# Side-chain changes in a nanobody against 6-carboxy-5,6,7,8-tetrahydropterin synthase

The starting design was a 114-residue nanobody (VHH), modeled against a helix and neighboring loop of 6-carboxy-5,6,7,8-tetrahydropterin synthase from a Deltaproteobacteria bacterium. All structures and binding effects here were computed, and none was tested by experiment.

Target sequence: MPVSNEQGGKKVVKGWGVRVCLEFSAAHHIRGYDGDCSRPHGHNFKLEVEATVPTLNKIGIALDFKDLKKMTKALIDRFDHQDLNTVAPFTDINPTAETLAQYFFEELERQVAANTATANMTLKRISVWENERSAATYGQV

Starting nanobody: QVQLVESGGGLVQAGGSLRLSCAASGSISGANFLGWYRQAPGKQRELVAAIFGDGGTMYADSVKGRFTLSRDNAKNTVYLQMNSLKPEDTAVYYCNVKIRGPYWGQGTQVTVSS

Folding the sequences together gives this model.
């Protein structure tokens, strides 16, 4: 049986946060932009996935990181070593850090909900880093 | 804090229908996930049906065409219409709503006799 929601008084729900980072290399350009980003160029993109889990299992683990990594890698494999502008949905949408973050969040959310190992996890946010200093984030900000 | 109360479970003969309701104490219009899970004895909890923040839906393969998920934002209620019920649909059904984090109800028992 599931645990009832906590009653009264509490302002902050505590739980465990988990984070995984994966990288992929891809080229892109931003259609209609006036500047250097309108020309094809490459990045080693970093995808940072953050989730929360309310409980630990019997051995004190919130989530086996390999499950989240495996789901995330399956998503990014379509784009690794590709020109993003040639891979759906970015054939029609500019492949910006922002649109990538939204795309990965929405796709991963479906996989998390459907996988029994991750069903109690809430996907918090995805950050897409184009370089060491610049990232866009989608989800809880 | 959002409270969730499931209702509509019970005993029904195979081929029958039930409508589950999940009433929320607060607004669900801003939810980024509304769904139902079920857990049969000795099995892991599984996703049955969901509406995501982008408006997309998902149904387990075993229930496609038989179950319909809907929402009424004015009543802050999520519904699961279950038609053509089978004994293998027997489980405790749990409502899940995620606004900032997951909120779960206590569950409602559905039993389908052969």

Numbering runs sequentially along each chain, without an antibody scheme. The binder's Phe33, Leu47 and Phe52 gathered around Ala113 on the target helix, and its Tyr37 hydrogen-bonded to that alanine's backbone. The target's Arg110 lay against the binder's Phe52 and Met58 and formed a salt bridge with its Asp54, which also sat near the like-charged target Glu106. In the target loop, the Met121 backbone and Asn120 made hydrogen bonds with the binder's Lys98 and Trp104, respectively.

## 1. Gly53→Ser

Gly53→Ser in CDR2 was flagged as a predicted affinity gain. Glycine had made no steady contact, whereas serine hydrogen-bonded to the target's Glu109. A small hydroxyl donor suits an exposed carboxylate, which probably explained the gain. This variant became the running best.

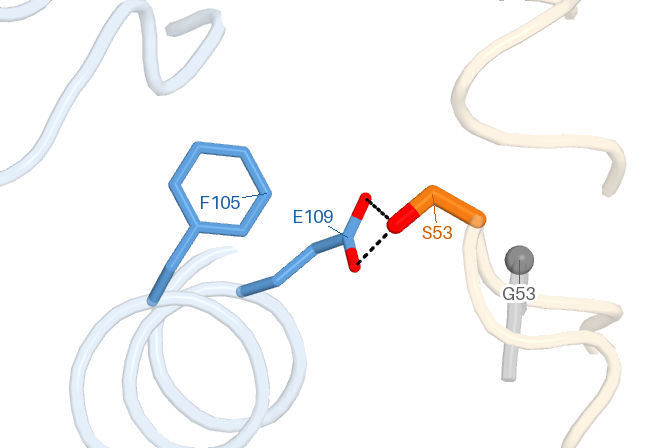
Gly53→Ser near target Phe105 and Glu109, with the old side chain gray, the new one orange and target residues blue. Only one of the repeated predictions is pictured each time, with dashes for its possible hydrogen bonds; the description keeps to bonds found in a majority of the models.

## 2. Arg100→Glu

With Arg100→Glu in CDR3, the binder was expected to bind about as tightly as the running best. Arginine had only grazed the target's Thr52, Thr122 and Gln140, and glutamate grazed Thr122 alone. Such marginal contact may explain why reversing the charge mattered so little. Arg100 was kept.

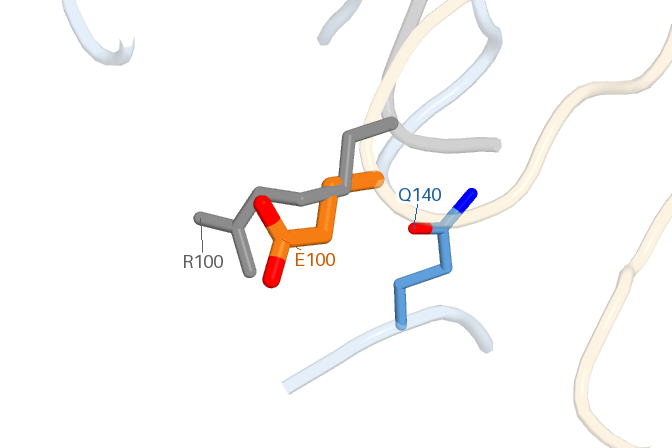
Arg100→Glu beside target Gln140.

## 3. Phe52→Ser

Once Phe52→Ser was introduced in CDR2, the predicted interaction weakened sharply. The ring had rested across the target's Glu109, Arg110 and Ala113, and without it the binder could not be placed reliably. Serine was probably too small and polar to cover that stretch of helix. The change was discarded.

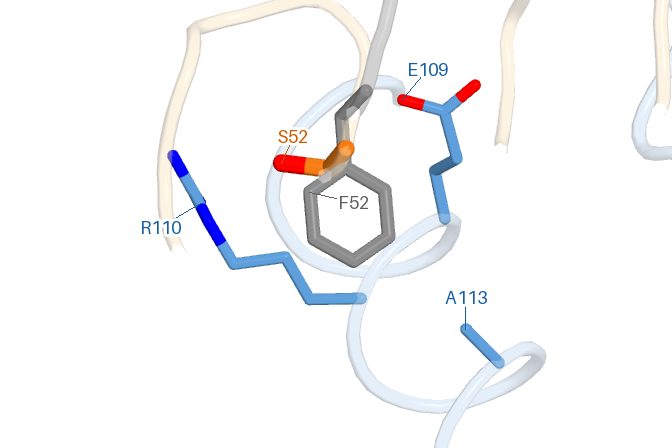
Phe52→Ser with target Glu109, Arg110 and Ala113.

## 4. Lys98→Asn

Predicted binding under Lys98→Asn in CDR3 was severely impaired. In the running best, lysine donated hydrogen bonds to the backbone of the target's Ala119 and Met121. The variant had no dependable binding arrangement, perhaps because the shorter, neutral asparagine could not reach those carbonyls. Lys98 stayed.

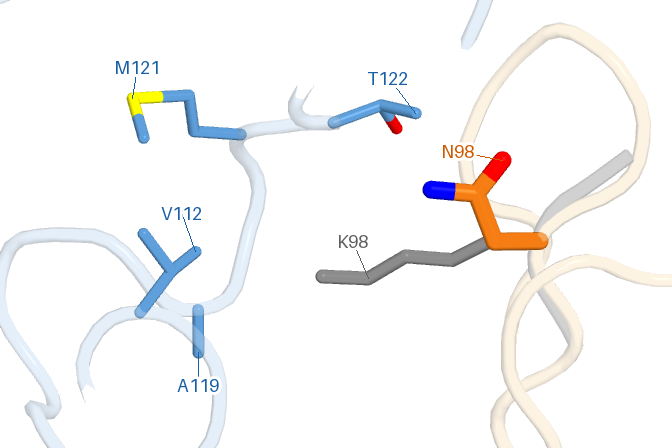
Overlay of Lys98→Asn with target Val112, Ala119, Met121 and Thr122.

## 5. Phe52→Val

Phe52→Val was flagged as a predicted affinity loss. Valine still lay against the target's Arg110 but gave up the ring's contacts with Glu109 and Ala113. Hydrophobic character alone seemed insufficient without the breadth of a ring, and the change was dropped.

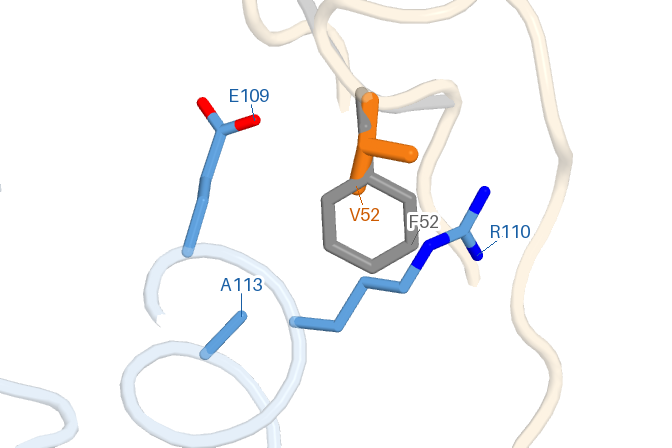
Phe52→Val with target Glu109, Arg110 and Ala113.

## 6. Ser53→His

With Ser53→His, the binder was expected to hold the target about as well as before. Histidine preserved serine's hydrogen bond to the target's Glu109 and also leaned on Phe105. The added contact brought no clear benefit, suggesting that the shared hydrogen bond was what counted. Ser53 was retained.

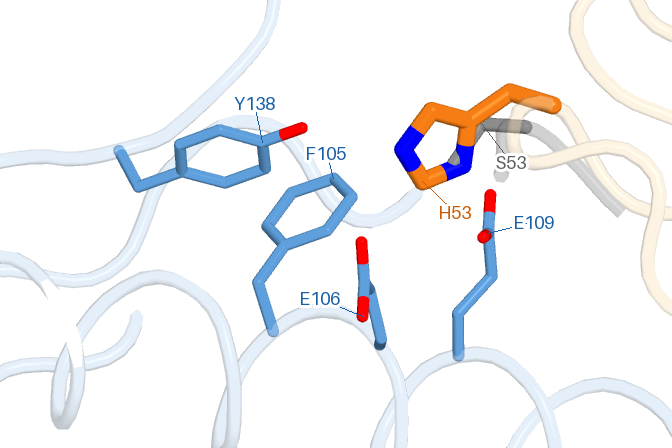
Ser53→His among target Phe105, Glu106, Glu109 and Tyr138.

## 7. Phe52→Asn

Once Phe52→Asn was made, the modeled interaction became far weaker. The ring's packing on the target's Glu109, Arg110 and Ala113 gave way to an uncertain placement of the binder. A short polar amide probably offered too little nonpolar surface, so Phe52 stayed.

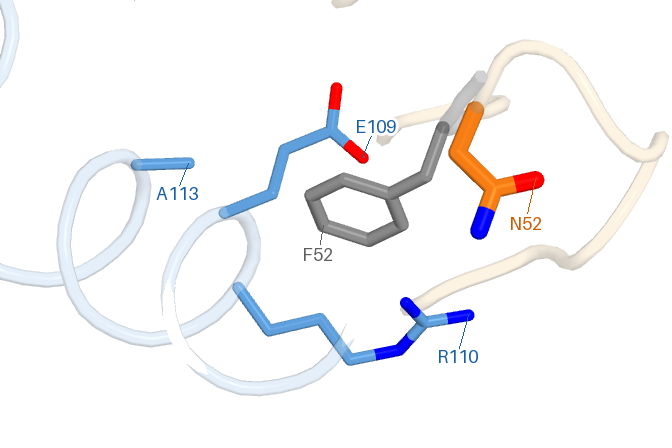
Overlay of Phe52→Asn with target Glu109, Arg110 and Ala113.

## 8. Ser53→Glu

Binding under Ser53→Glu was predicted to be greatly impaired, and no trustworthy pose emerged. The change replaced a hydrogen-bond donor to the target's Glu109 with another carboxylate. Repulsion was a likely cause, especially with the binder's Asp54 already near target Glu106. The variant was set aside.

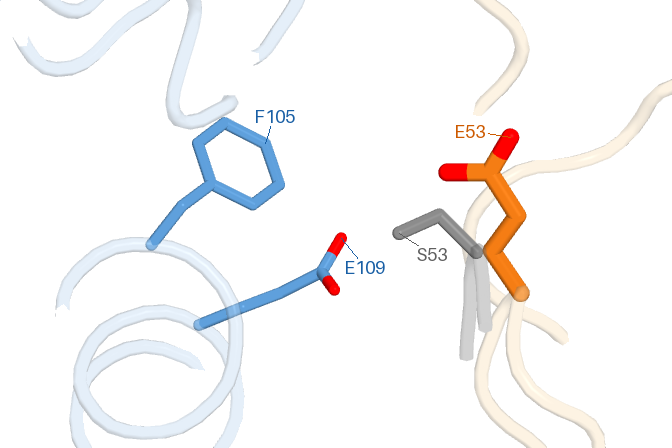
Ser53→Glu near target Phe105 and Glu109.

## 9. Phe52→Lys

Phe52→Lys was flagged as a large predicted loss, with no reliable docking arrangement. Lysine might in principle have paired with the target's Glu109, but it lacked the flat face that had covered the helix and would have brought positive charge near Arg110. It was not adopted.

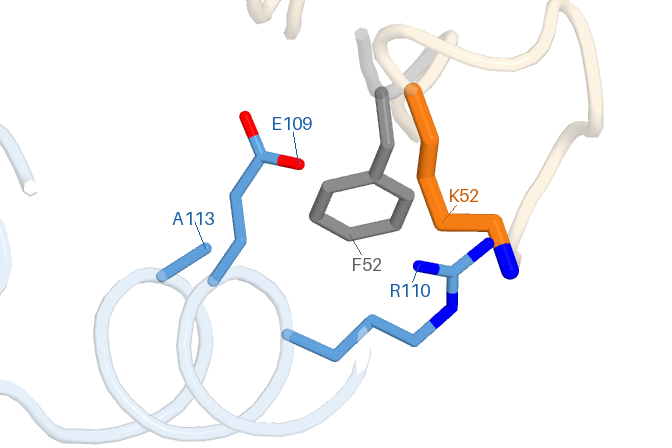
Overlay of Phe52→Lys with target Glu109, Arg110 and Ala113.

## 10. Phe52→Gln

With Phe52→Gln, the binder was expected to bind far less tightly, and its position was again uncertain. Though longer than asparagine, glutamine apparently could not replace the ring's nonpolar contact with the target helix either. The running best still differed from the start only by Gly53→Ser.

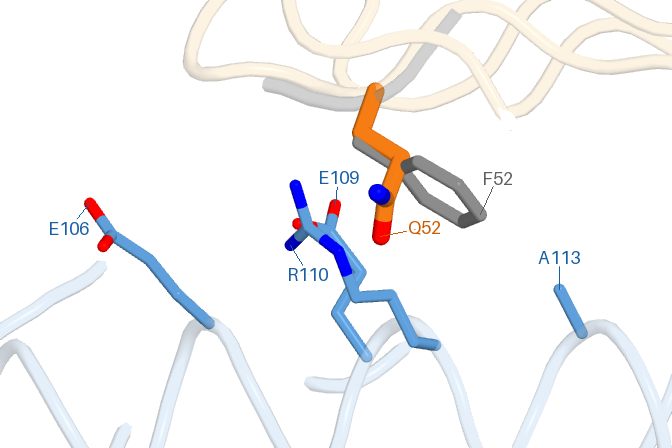
Overlay of Phe52→Gln with target Glu106, Glu109, Arg110 and Ala113.

## 11. Gly101→Ile

Once Gly101→Ile was introduced in CDR3, the predicted interaction strengthened greatly. Glycine had merely brushed the target's Thr122, while isoleucine packed against its Val13, a natural partner for a branched hydrocarbon. The binder's Lys98 also gained packing on target Met121 and Thr122, and the backbone of its Arg100 hydrogen-bonded to target Thr52.

The benefit therefore seemed to combine a new hydrophobic contact with better seating of CDR3 as a whole. This variant became the running best.

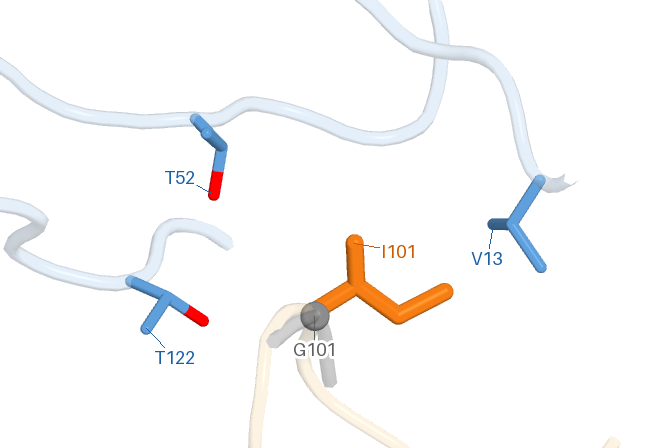
Gly101→Ile with target Val13, Thr52 and Thr122.

## 12. Lys98→Trp

Modeled binding under Lys98→Trp was heavily impaired. Lysine had bonded to the backbone of the target's Ala119 and Met121 and packed along Met121 and Thr122. The variant took a different pose, with tryptophan against target His41. A bulky indole probably could not substitute for a slender chain tipped with a charged donor. Lys98 was kept.

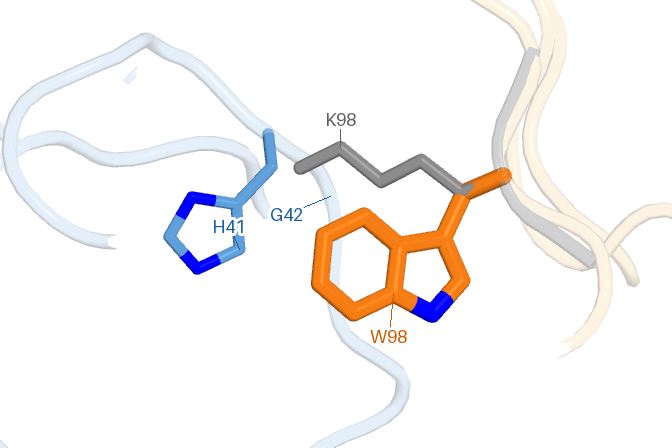
Overlay of Lys98→Trp with target His41 and Gly42.

## 13. Gly56→Trp

Gly56→Trp in CDR2 was flagged as a predicted drop in affinity. Tryptophan packed on the target's Arg110, which glycine had scarcely reached, so the contacts did not explain the loss. The loop may have needed glycine's backbone freedom, and Gly56 remained.

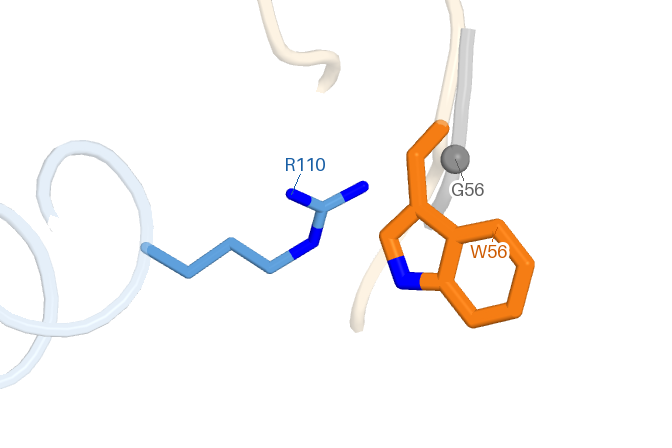
Gly56→Trp beside target Arg110.

## 14. Pro102→Ala

With Pro102→Ala in CDR3, the binder was expected to bind more tightly. Proline had packed on the target's Pro54, Asn120 and Met121. Alanine traded those contacts for a backbone hydrogen bond to target Thr122, and the binder's Trp104 gained packing on target Ala119.

Removing proline frees a backbone NH and relaxes the chain, either of which could have allowed the new bond. This variant became the running best, carrying Ser53, Ile101 and Ala102.

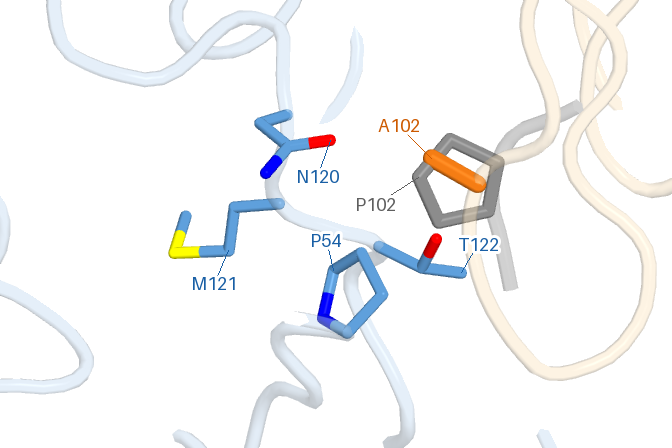
Pro102→Ala with target Pro54, Asn120, Met121 and Thr122.

## 15. Ser53→Asp

Once Ser53→Asp was made, the computed interaction weakened. The hydrogen bond to the target's Glu109 dwindled to a glancing contact, and the binder's Lys98 stopped packing on target Met121. As with glutamate, an acid appeared ill-suited to facing another acid. Ser53 stayed.

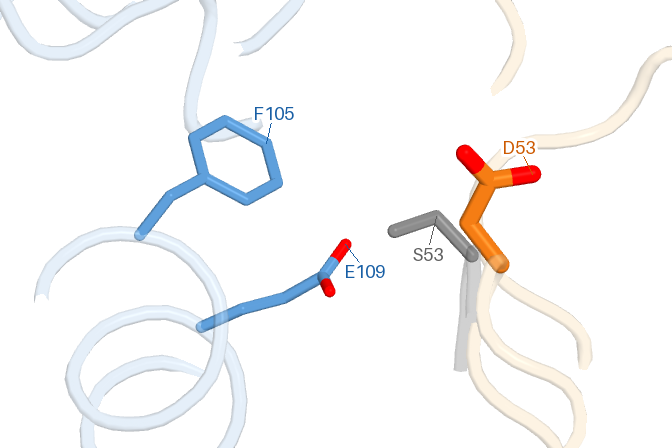
Ser53→Asp near target Phe105 and Glu109.

## 16. Thr57→Ile

Predicted binding under Thr57→Ile in CDR2 was essentially preserved. Neither side chain made steady contact with the target. The neighboring Met58 lost its packing on target Arg110 at no evident cost, suggesting that this contact was secondary. Thr57 was kept.

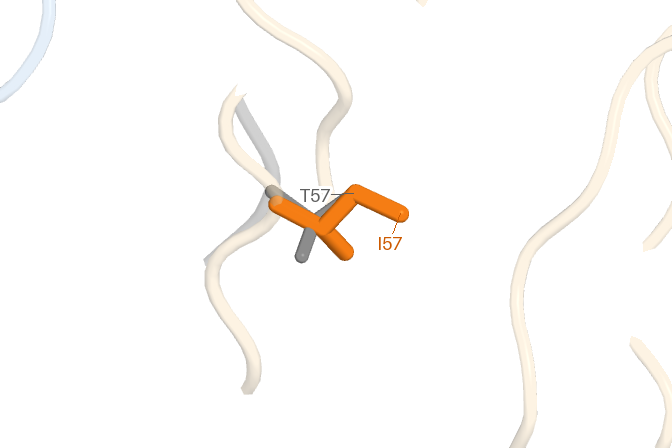
Thr57→Ile, with no target residue close enough to be drawn.

## 17. Phe52→His

Phe52→His was flagged as a large predicted affinity loss. Histidine kept contact with the target's Arg110 but not with Glu109 or Ala113. The binder's Leu47 also came away from target Ala114, and its Met58 from Arg110. A smaller, more polar ring apparently could not hold this patch together, and the change was discarded.

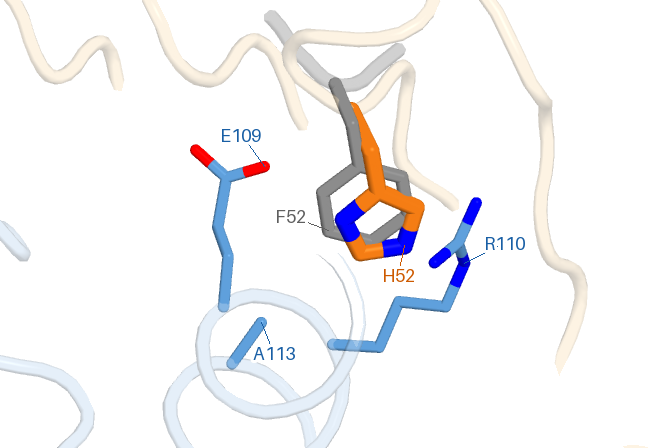
Phe52→His with target Glu109, Arg110 and Ala113.

## The best design

The best design overall was variant 14, combining Gly53→Ser, Gly101→Ile and Pro102→Ala. It was predicted to bind far better than the start, with a confidently modeled interface.

Final nanobody: QVQLVESGGGLVQAGGSLRLSCAASGSISGANFLGWYRQAPGKQRELVAAIFSDGGTMYADSVKGRFTLSRDNAKNTVYLQMNSLKPEDTAVYYCNVKIRIAYWGQGTQVTVSS

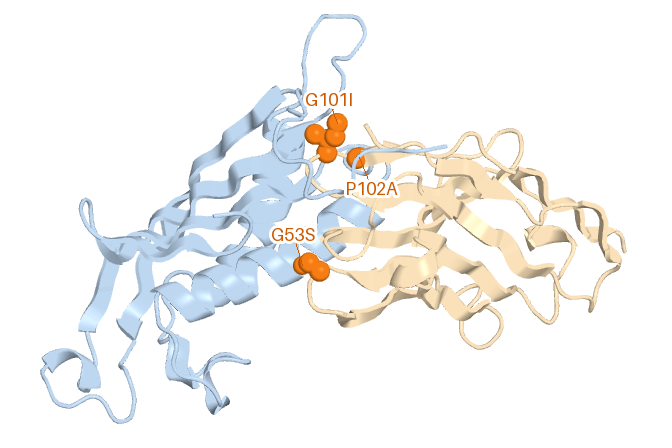
The whole final complex, with the target pale blue, the binder pale orange and the side chains that differ from the start as orange spheres.

## What this target wants from a binder

Along the target helix, the predictions favored a broad, nonpolar ring at binder position 52, spanning Glu109, Arg110 and Ala113. Phenylalanine outperformed all six replacements. At binder position 53 they favored a hydrogen-bonding partner for target Glu109, with serine and histidine about equal. The binder's Phe33, Tyr37, Leu47, Asp54 and Trp104 supplied further contacts but were never varied.

In CDR3, the predictions favored lysine at 98 to reach the target backbone at Ala119 and Met121, and hydrophobic isoleucine at 101 against target Val13 and Pro54. Alanine at 102 allowed a backbone bond to target Thr122. Binder positions 57 and 100 each tolerated the one change tried.

The predictions argued against smaller or polar side chains at binder position 52, acids at 53, tryptophan at 56, and asparagine or tryptophan at 98. Extra packing alone did not reliably earn a predicted gain, whereas each retained change came with a new hydrogen bond to the target.